A binder for this site on an Apple domain-containing protein from Bdelloidea has a mixed surface to deal with. Nonpolar side chains lie close to both acidic and basic groups, and covering the former risks stripping water from the latter without offering them a partner.

Target sequence: MWIYVTFIVTISIKIVYLQTCSNFEDGIDRSGPWYAYIQTMLSTDSCCNLCNAEGTRCQSWVFVRAGGTYAPGCYLKQNIPSINETSTNKQYCTSGFKQTSLIMSGRCAYPGGIFELGIDRPGYNYARLLSIDSHPACCAMCQLEGDKCRAWTFIRNGAAGKESGCLLKNQIPPISNVPCVACTSGTK

Starting minibinder, 88 residues: MKLKGYGKDMPVEEALLAKKIANLAEEIDLVEEHKKDRPPAAKALAKLIRKELKKLYKEVPDELKEMKKNIRKMLKKLDKIEKEIDAQ

Co-folded model of the target and the binder:
């Protein structure tokens, strides 16, 4: 029992300090305040790497490609802005955020988290986040979205044949009558 | 590409493996939370987690002994949980 508890804590500590530039949010516009704009930035990888190099000052970023009405380049942000799901420029955007900026606490953490194992709540999706790879992180993202996010479903890669990711919902859908082994859901 | 400023240098591939293991540990916590109130769903997820852990065990290089040891401990934890579900 002690070894199990130590193992979980040790793994959690290592994960908190890991910063990678993978699993970007393509087609997601996190519009909102930025503190730096780098016009000469040429790639999403470089934008993400710069955000990592900025330390805790940078919590999220948006890389904007040419073709829309936004100035192309890398935008660094001190917070994680809400998703602008109605943006007419979102196809030119790739966003990202630091995983360490998601505070997994309260209803989004163990012990005491409220997670609906094996339950799907289909519908009302306003975003699908491939960058979110755990159910507590999906819960935490729904919290960060504020009142816009009313429910969430995290779908695992697996035998269920469903597309994986974190689904954020602007209403609380009814529970599906069909069990979903790959699903974990939650409400606000 | 190695990540600077995140403690000791760790290859990106090793960091990704550690993250996958940590995510599966959270999934085991989910199974344990629901072993009494949703036994069939908890057992089904436990089987999925076991499959993924066995796959990761093969992917983790043999020189990363602590990672492999952690996977074996997680598999033993799953065995215990499934026995508790079957005993209900």
């Amino acid at each position: 029992m002690w070894i199990y508890v130590t193992f979980i804590v040790t793994i959690s500590i290592k994960i908190v300090y890991l910063q990678t530039c993978s699993n970007f949010e393509d087609g997601i516009d996190r519009s909102g305040p930025w503190y730096a704009y780098i016009q000469t930035m040429l790639s999403t990888d470089s934008c993400c790497n710069l955000c990592n190099a900025e330390g805790t000052r940078c919590q999220s970023w948006v890389f904007v490609r040419a073709g829309g009405t936004y100035a192309p380049g890398c935008y660094l942000k001190q917070n994680i802005p809400s998703i602008n799901e109605t943006s007419t420029n979102k196809q030119y955007c790739t966003s990202g955020f630091k995983q360490t900026s998601l505070i997994m606490s309260g209803r989004c953490a163990y012990p005491g988290g409220i997670f609906e194992l094996g339950i799907d709540r289909p519908g009302y999706n306003y975003a699908r986040l491939l960058s979110i790879d755990s159910h507590p992180a999906c819960c935490a993202m729904c919290q960060l979205e504020g009142d816009k996010c009313r429910a969430w479903t995290f779908i695992r890669n697996g035998a269920a044949g469903k597309e994986s990711g974190c689904l954020l919902k602007n209403q609380i859908p009814p529970i599906s009558n069909v069990p979903c082994v790959a699903c974990t859901s939650g409400t606000k | 590409m190695k990540l600077k400023g995140y403690g000791k240098d760790m290859p990106v591939e090793e960091a990704l493996l550690a993250k996958k293991i940590a995510n599966l540990a959270e999934e085991i916590d989910l199974v344990e939370e629901h072993k009494k109130d949703r036994p069939p769903a908890a057992k089904a997820l436990a089987k999925l987690i076991r499959k993924e852990l066995k796959k990761l065990y093969k992917e983790v290089p043999d020189e990363l002994k602590e990672m492999k040891k952690n996977i074996r401990k997680m598999l033993k934890k799953l065995d215990k949980i499934e026995k508790e579900i079957d005993a209900q």

The structures here are modelled, and every effect on binding is a prediction rather than a measurement. At the start, the binder's first helix runs past target Asp133, His135 and Tyr110, while the following loop and second helix lie around target Leu117, Arg156 and Val181. Each round alters the current lead and is judged against it.

The first round makes p.Lys19Gln in helix 1, where the lysine forms a salt bridge with target Asp133. The computed result is weaker binding, so the starting design stays. The variant cannot be placed reliably on the target. Glutamine is polar but neutral, and the missing attraction to the aspartate is the likely cost.

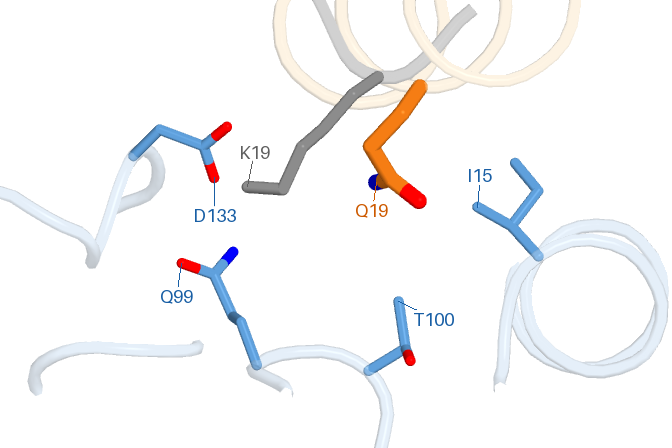
The p.Lys19Gln change, with the old side chain gray, the new one orange, and target Ile15, Gln99, Thr100 and Asp133 blue. Each close-up shows one of several predicted models, with close polar atoms joined by dashes; the description keeps to bonds found in a majority of the models.

Further along helix 1, p.Glu26Asp shortens a glutamate that hydrogen-bonds to target Ser134 and rests against Pro136. This seems to enhance predicted affinity, and the variant becomes the current lead. Asp26 keeps the proline contact and gives up the hydrogen bond as the binder shifts. Perhaps the shorter acid lets the helix settle more comfortably, though the contacts alone do not explain the gain.

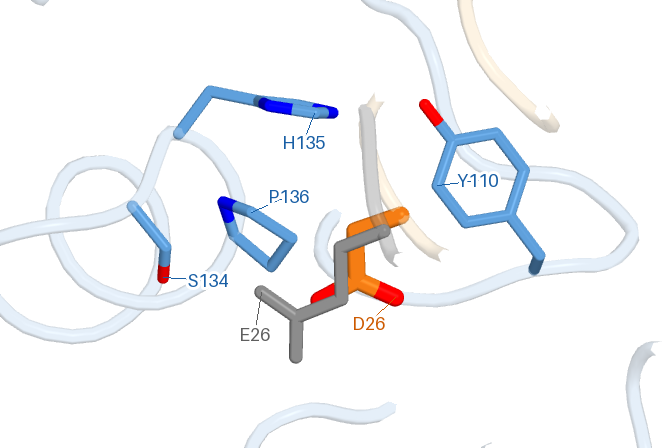
The p.Glu26Asp change beside target Tyr110, Ser134, His135 and Pro136.

In the loop after helix 1, p.Arg38Met replaces an arginine that hydrogen-bonds to the backbone of target Leu117 and leans on Ile119. Where this change is made, predicted affinity falls steeply, and Arg38 stays. No dependable bound arrangement emerges. Methionine is long and flexible too, but its side chain cannot donate a hydrogen bond, which probably matters here.

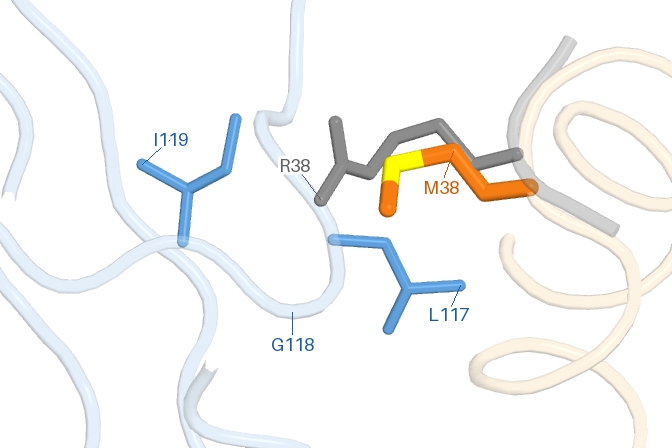
The p.Arg38Met change near target Leu117, Gly118 and Ile119.

The next round pairs p.Lys19His with p.Arg38Met, altering the partners of target Asp133 and of Leu117 and Ile119. Binding is computed to be much weaker, and neither change is kept. The placement is again uncertain. Met38 could account for the loss by itself, so little can be concluded about the histidine except that it provides no rescue.

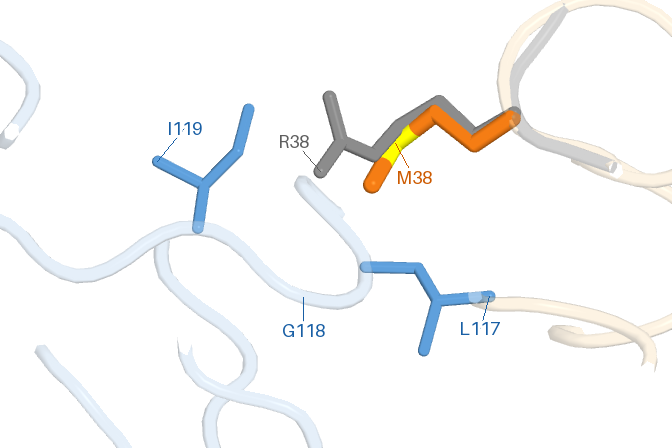
The p.Arg38Met change in the double variant, laid onto the earlier design's pose beside target Leu117, Gly118 and Ile119.

With p.Ala18Leu, a helix 1 alanine touching target Ile15 gains a larger nonpolar side chain. This seems to leave predicted affinity about intact, and the current lead stands. The binder moves and its new leucine finds no lasting partner, so the added surface apparently goes unused.

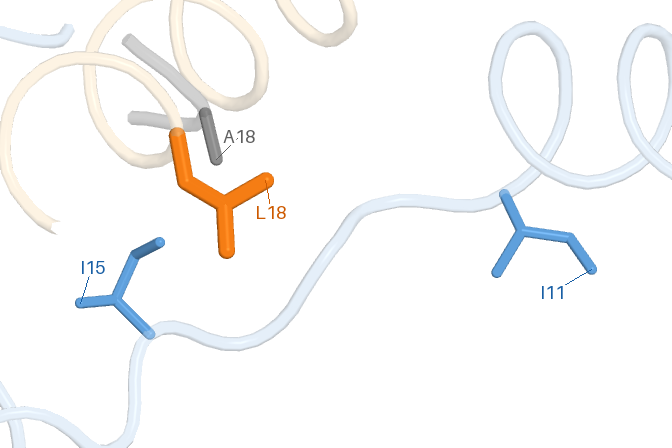
The p.Ala18Leu change with target Ile11 and Ile15.

Late in helix 1, p.Glu33Trp puts an indole in place of a glutamate lying against target Tyr110. With this change the modelled affinity slips, and Glu33 is retained. The tryptophan reaches target Tyr110 and Pro111, but the binder shifts and its Arg38 loses contact with target Ile119. The local gain may be outweighed by that disturbance of the loop.

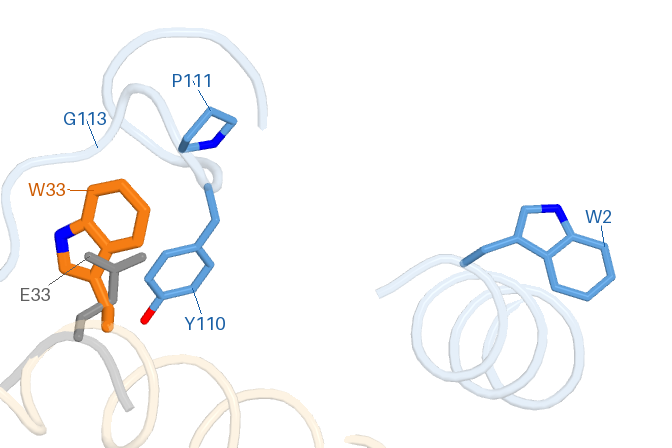
The p.Glu33Trp change among target Trp2, Tyr110, Pro111 and Gly113.

Next, p.Met10Ala trims a helix 1 methionine that touches target Leu18, while p.Lys77Glu reverses a helix 3 charge with no regular target partner. The pair is computed to bind more tightly, and both changes enter the current lead. The binder repositions, yet neither new residue holds a contact with the target. The contacts offer no explanation, and neither change can be credited separately.

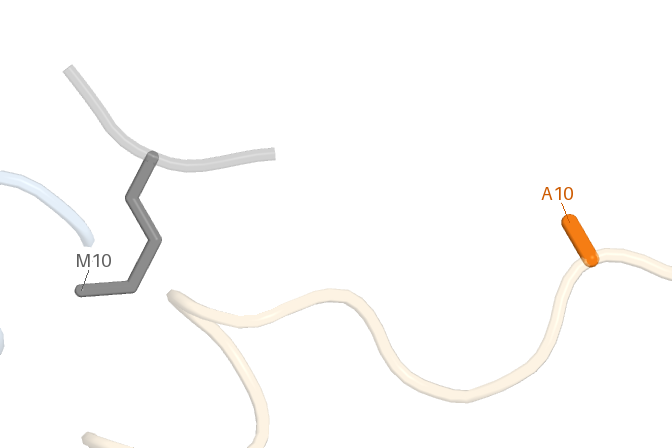
The p.Met10Ala change, with the old binder laid onto the new pose and no target residue near enough to draw.

In helix 2, p.Ala42Arg and p.Leu48Phe come together; the alanine grazes target Leu117, and the leucine has no consistent contact. They seem to diminish predicted affinity and are dropped. In a shifted complex, Arg42 still only brushes target Leu117, while Phe48 meets target Arg156. Either the added bulk or the extra positive charge could be responsible.

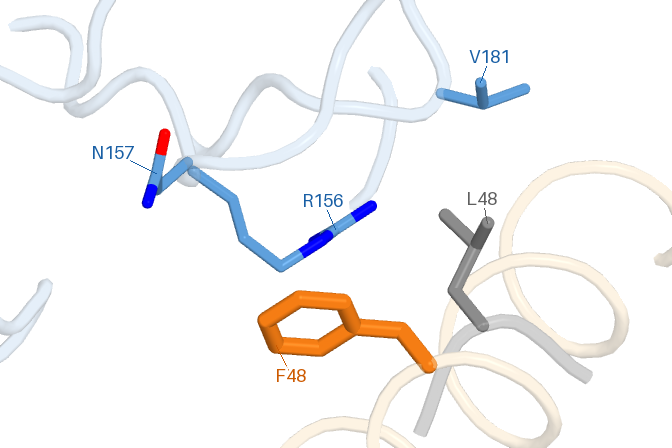
The p.Leu48Phe change near target Arg156, Asn157 and Val181.

Back in helix 1, p.Glu27Arg replaces an acid that hydrogen-bonds to target His135 and forms a salt bridge with Arg156. Where the charge is reversed, predicted affinity drops sharply, so Glu27 stays. The model finds no convincing way to seat the binder. Most likely, an attraction to the target arginine has become a repulsion.

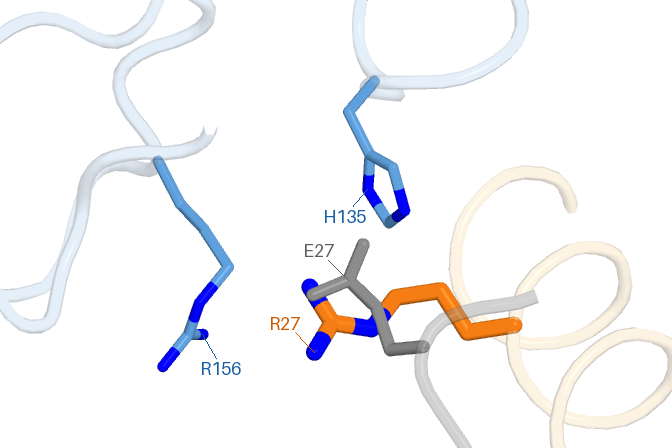
The p.Glu27Arg change with target His135 and Arg156.

The same helix then takes p.Asp26Thr and p.Leu30Phe. Asp26 rests on target Pro136, and Leu30 nestles among target Phe115, Leu117, His135 and Thr184. Computed binding is far weaker, and the current lead is unchanged. There is no trustworthy bound structure to inspect. A phenyl ring may overfill the leucine's niche, but swapping the acid for a β-branched residue could also contribute.

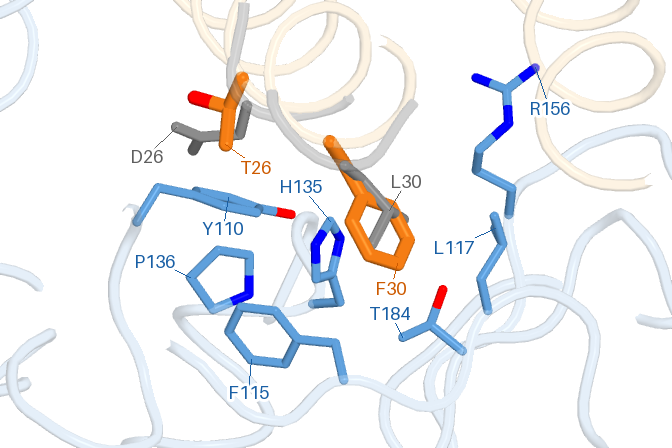
The p.Leu30Phe and p.Asp26Thr changes amid target Tyr110, Phe115, Leu117, His135, Pro136, Arg156 and Thr184.

In helix 2, p.Glu52Asp shortens a glutamate that makes no sustained contact with the target. The change seems to enhance modelled affinity and is carried forward. Asp52 forms a salt bridge with target Arg156, and as the binder adjusts, its Leu48 settles against the same arginine while its Glu27 loses the hydrogen bond to target His135. Since the charge is unchanged, the benefit probably comes from where the carboxylate sits.

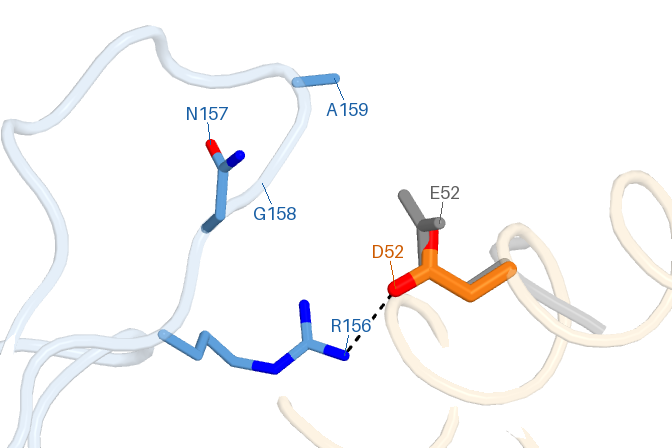
The p.Glu52Asp change beside target Arg156, Asn157, Gly158 and Ala159.

Near the beginning of helix 2, p.Ala41Leu enlarges an alanine that sits against target Leu117. With leucine here, predicted affinity falls a long way, and the alanine is kept. Leu41 touches target Leu117, Gly118 and Val181, but the binder is displaced. Its Leu30 trades target Thr184 for Tyr110, its His34 loses a hydrogen bond to the backbone of target Phe115, and its Arg38 leaves target Ile119. The larger side chain appears to act as a wedge.

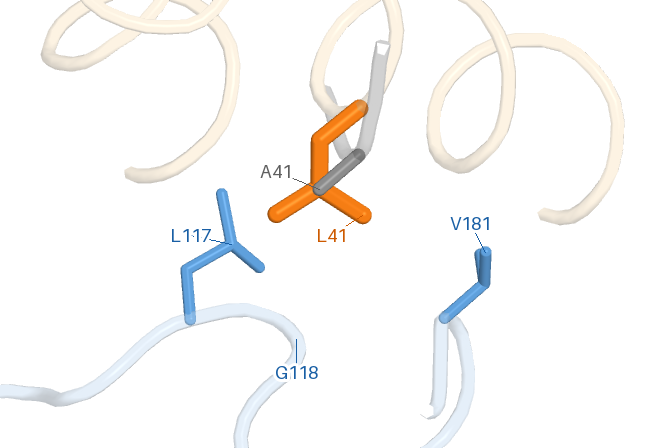
The p.Ala41Leu change with target Leu117, Gly118 and Val181.

The following round combines p.Lys4Gln in the N-terminal loop with p.Ile28Trp in helix 1, at positions that do not regularly engage the target. The calculation gives weaker binding, and both are set aside. Neither replacement gains a stable contact, so the interface gives no clear reason for the loss.

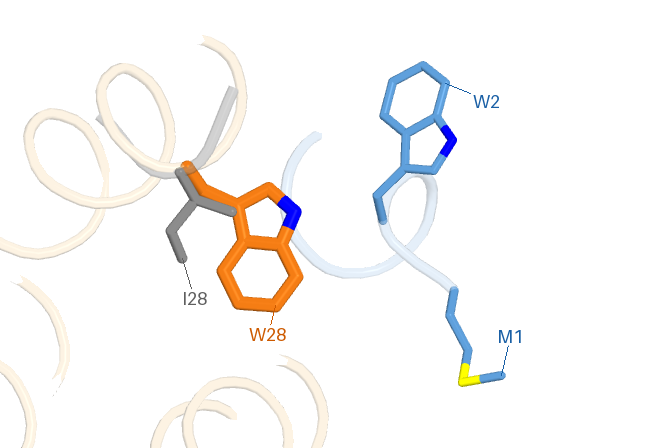
The p.Ile28Trp change with target Met1 and Trp2.

With p.Leu45Phe, an aromatic ring replaces a helix 2 leucine lying against target Leu117 and Arg156. This seems to diminish predicted affinity, and Leu45 remains. Phenylalanine touches the same residues, which suggests that a flat, rigid ring fits this space less well than a branched aliphatic chain.

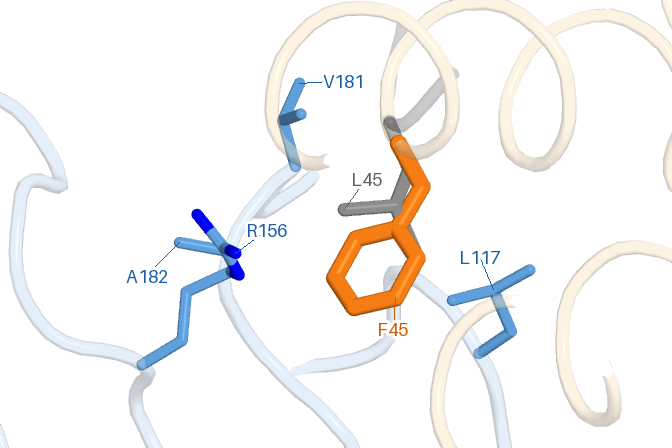
The p.Leu45Phe change among target Leu117, Arg156, Val181 and Ala182.

In the N-terminal loop, p.Tyr6Asp replaces a tyrosine that only skims target Asn49 and Asn52. Where this change is made, modelled affinity is roughly preserved, and the current lead keeps its tyrosine. The binder shifts and the aspartate has no steady partner, so those glancing contacts probably contribute little.

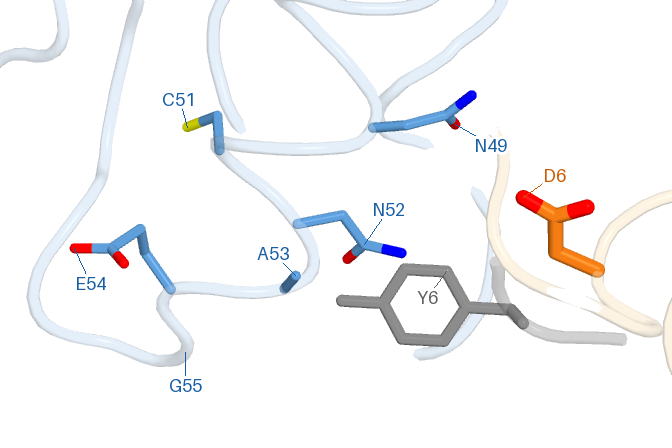
The p.Tyr6Asp change near target Asn49, Asn52 and their neighbours.

Then p.Ala42Tyr is made alone, at the helix 2 alanine on the fringe of target Leu117. Binding is computed to be much weaker, and the change is discarded. The complex has no well-defined arrangement. Although the alanine makes little contact, there may be no room around it for a rigid ring.

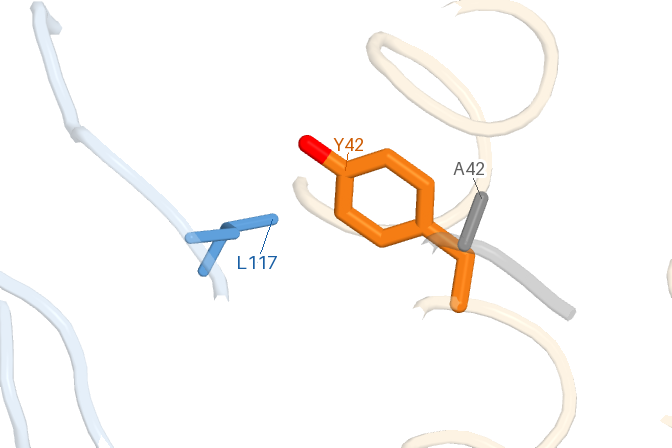
The p.Ala42Tyr change beside target Leu117.

Another round couples p.Ile28Val, at a helix 1 position without a persistent contact, with p.Ala42Ile at the edge of target Leu117. Together they seem to diminish predicted affinity greatly, and neither is adopted. The binder again lacks a reliable placement. The valine's share is unknown, but position 42 may tolerate stiff bulk poorly: of its replacements, only flexible arginine leaves a defined complex, and that variant also fares worse.

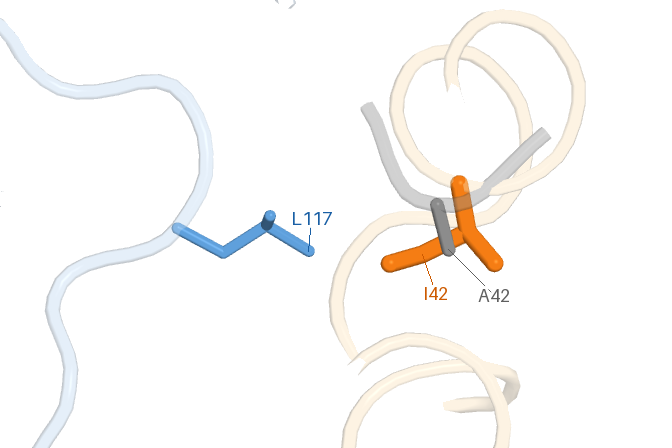
The p.Ala42Ile change beside target Leu117.

In helix 3, p.Lys73Tyr replaces a lysine resting against target Tyr4. With tyrosine here, expected affinity is about the same, so Lys73 stays. Tyr73 lies against target Val5 and Ile8 in a shifted complex. Binder Ala25 now touches target Val5, while binder Asp29 meets target Tyr4 and hydrogen-bonds to the backbone of Val5. Extra contact with the target's N-terminal helix apparently brings little net benefit.

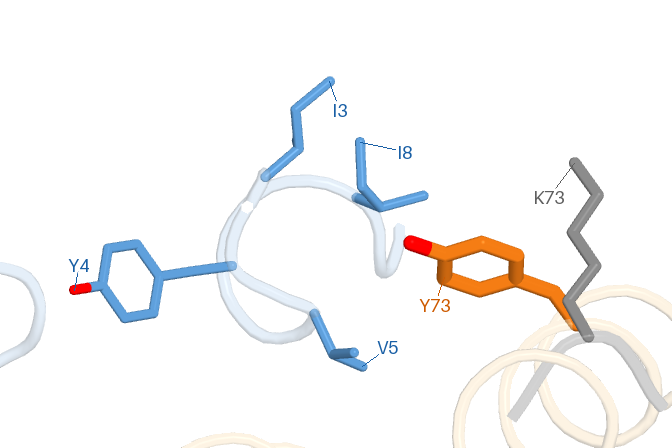
The p.Lys73Tyr change with target Ile3, Tyr4, Val5 and Ile8.

The best design of the series carries p.Met10Ala, p.Glu26Asp, p.Glu52Asp and p.Lys77Glu. It ranks far above the start in predicted binding, and its interface is modelled with confidence.

Its sequence: MKLKGYGKDAPVEEALLAKKIANLADEIDLVEEHKKDRPPAAKALAKLIRKDLKKLYKEVPDELKEMKKNIRKMLKELDKIEKEIDAQ

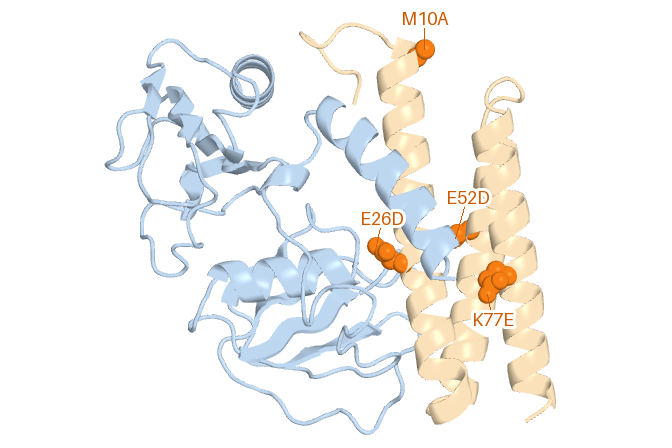
The whole final complex, with the target pale blue, the binder pale orange and the side chains that differ from the start as orange spheres.

The predictions favor a binder that surrounds target Leu117 with modestly sized aliphatic side chains: leucine at binder positions 30 and 45, and alanine at 41 and 42. Beside this patch, binder His34 and Arg38 supply hydrogen bonds to the target backbone at Phe115 and Leu117. The target's charges are best met with their opposites. Target Asp133 pairs with binder Lys19, supported by Asn23, and target Arg156 pairs with binder Glu27 and Asp52 while Leu45 and Leu48 lie against it. Length matters as well as charge, with aspartate preferred to glutamate at binder position 52 and at position 26, against target Pro136.

The changes to avoid in the binder, on these predictions, are neutralizing Lys19, reversing the charge of Glu27, removing the hydrogen-bonding group of Arg38, and adding bulk at position 33 or around target Leu117. Larger side chains can gain contacts without improving modelled affinity, so a new contact is worth pursuing only if the central packing and its polar anchors stay in place.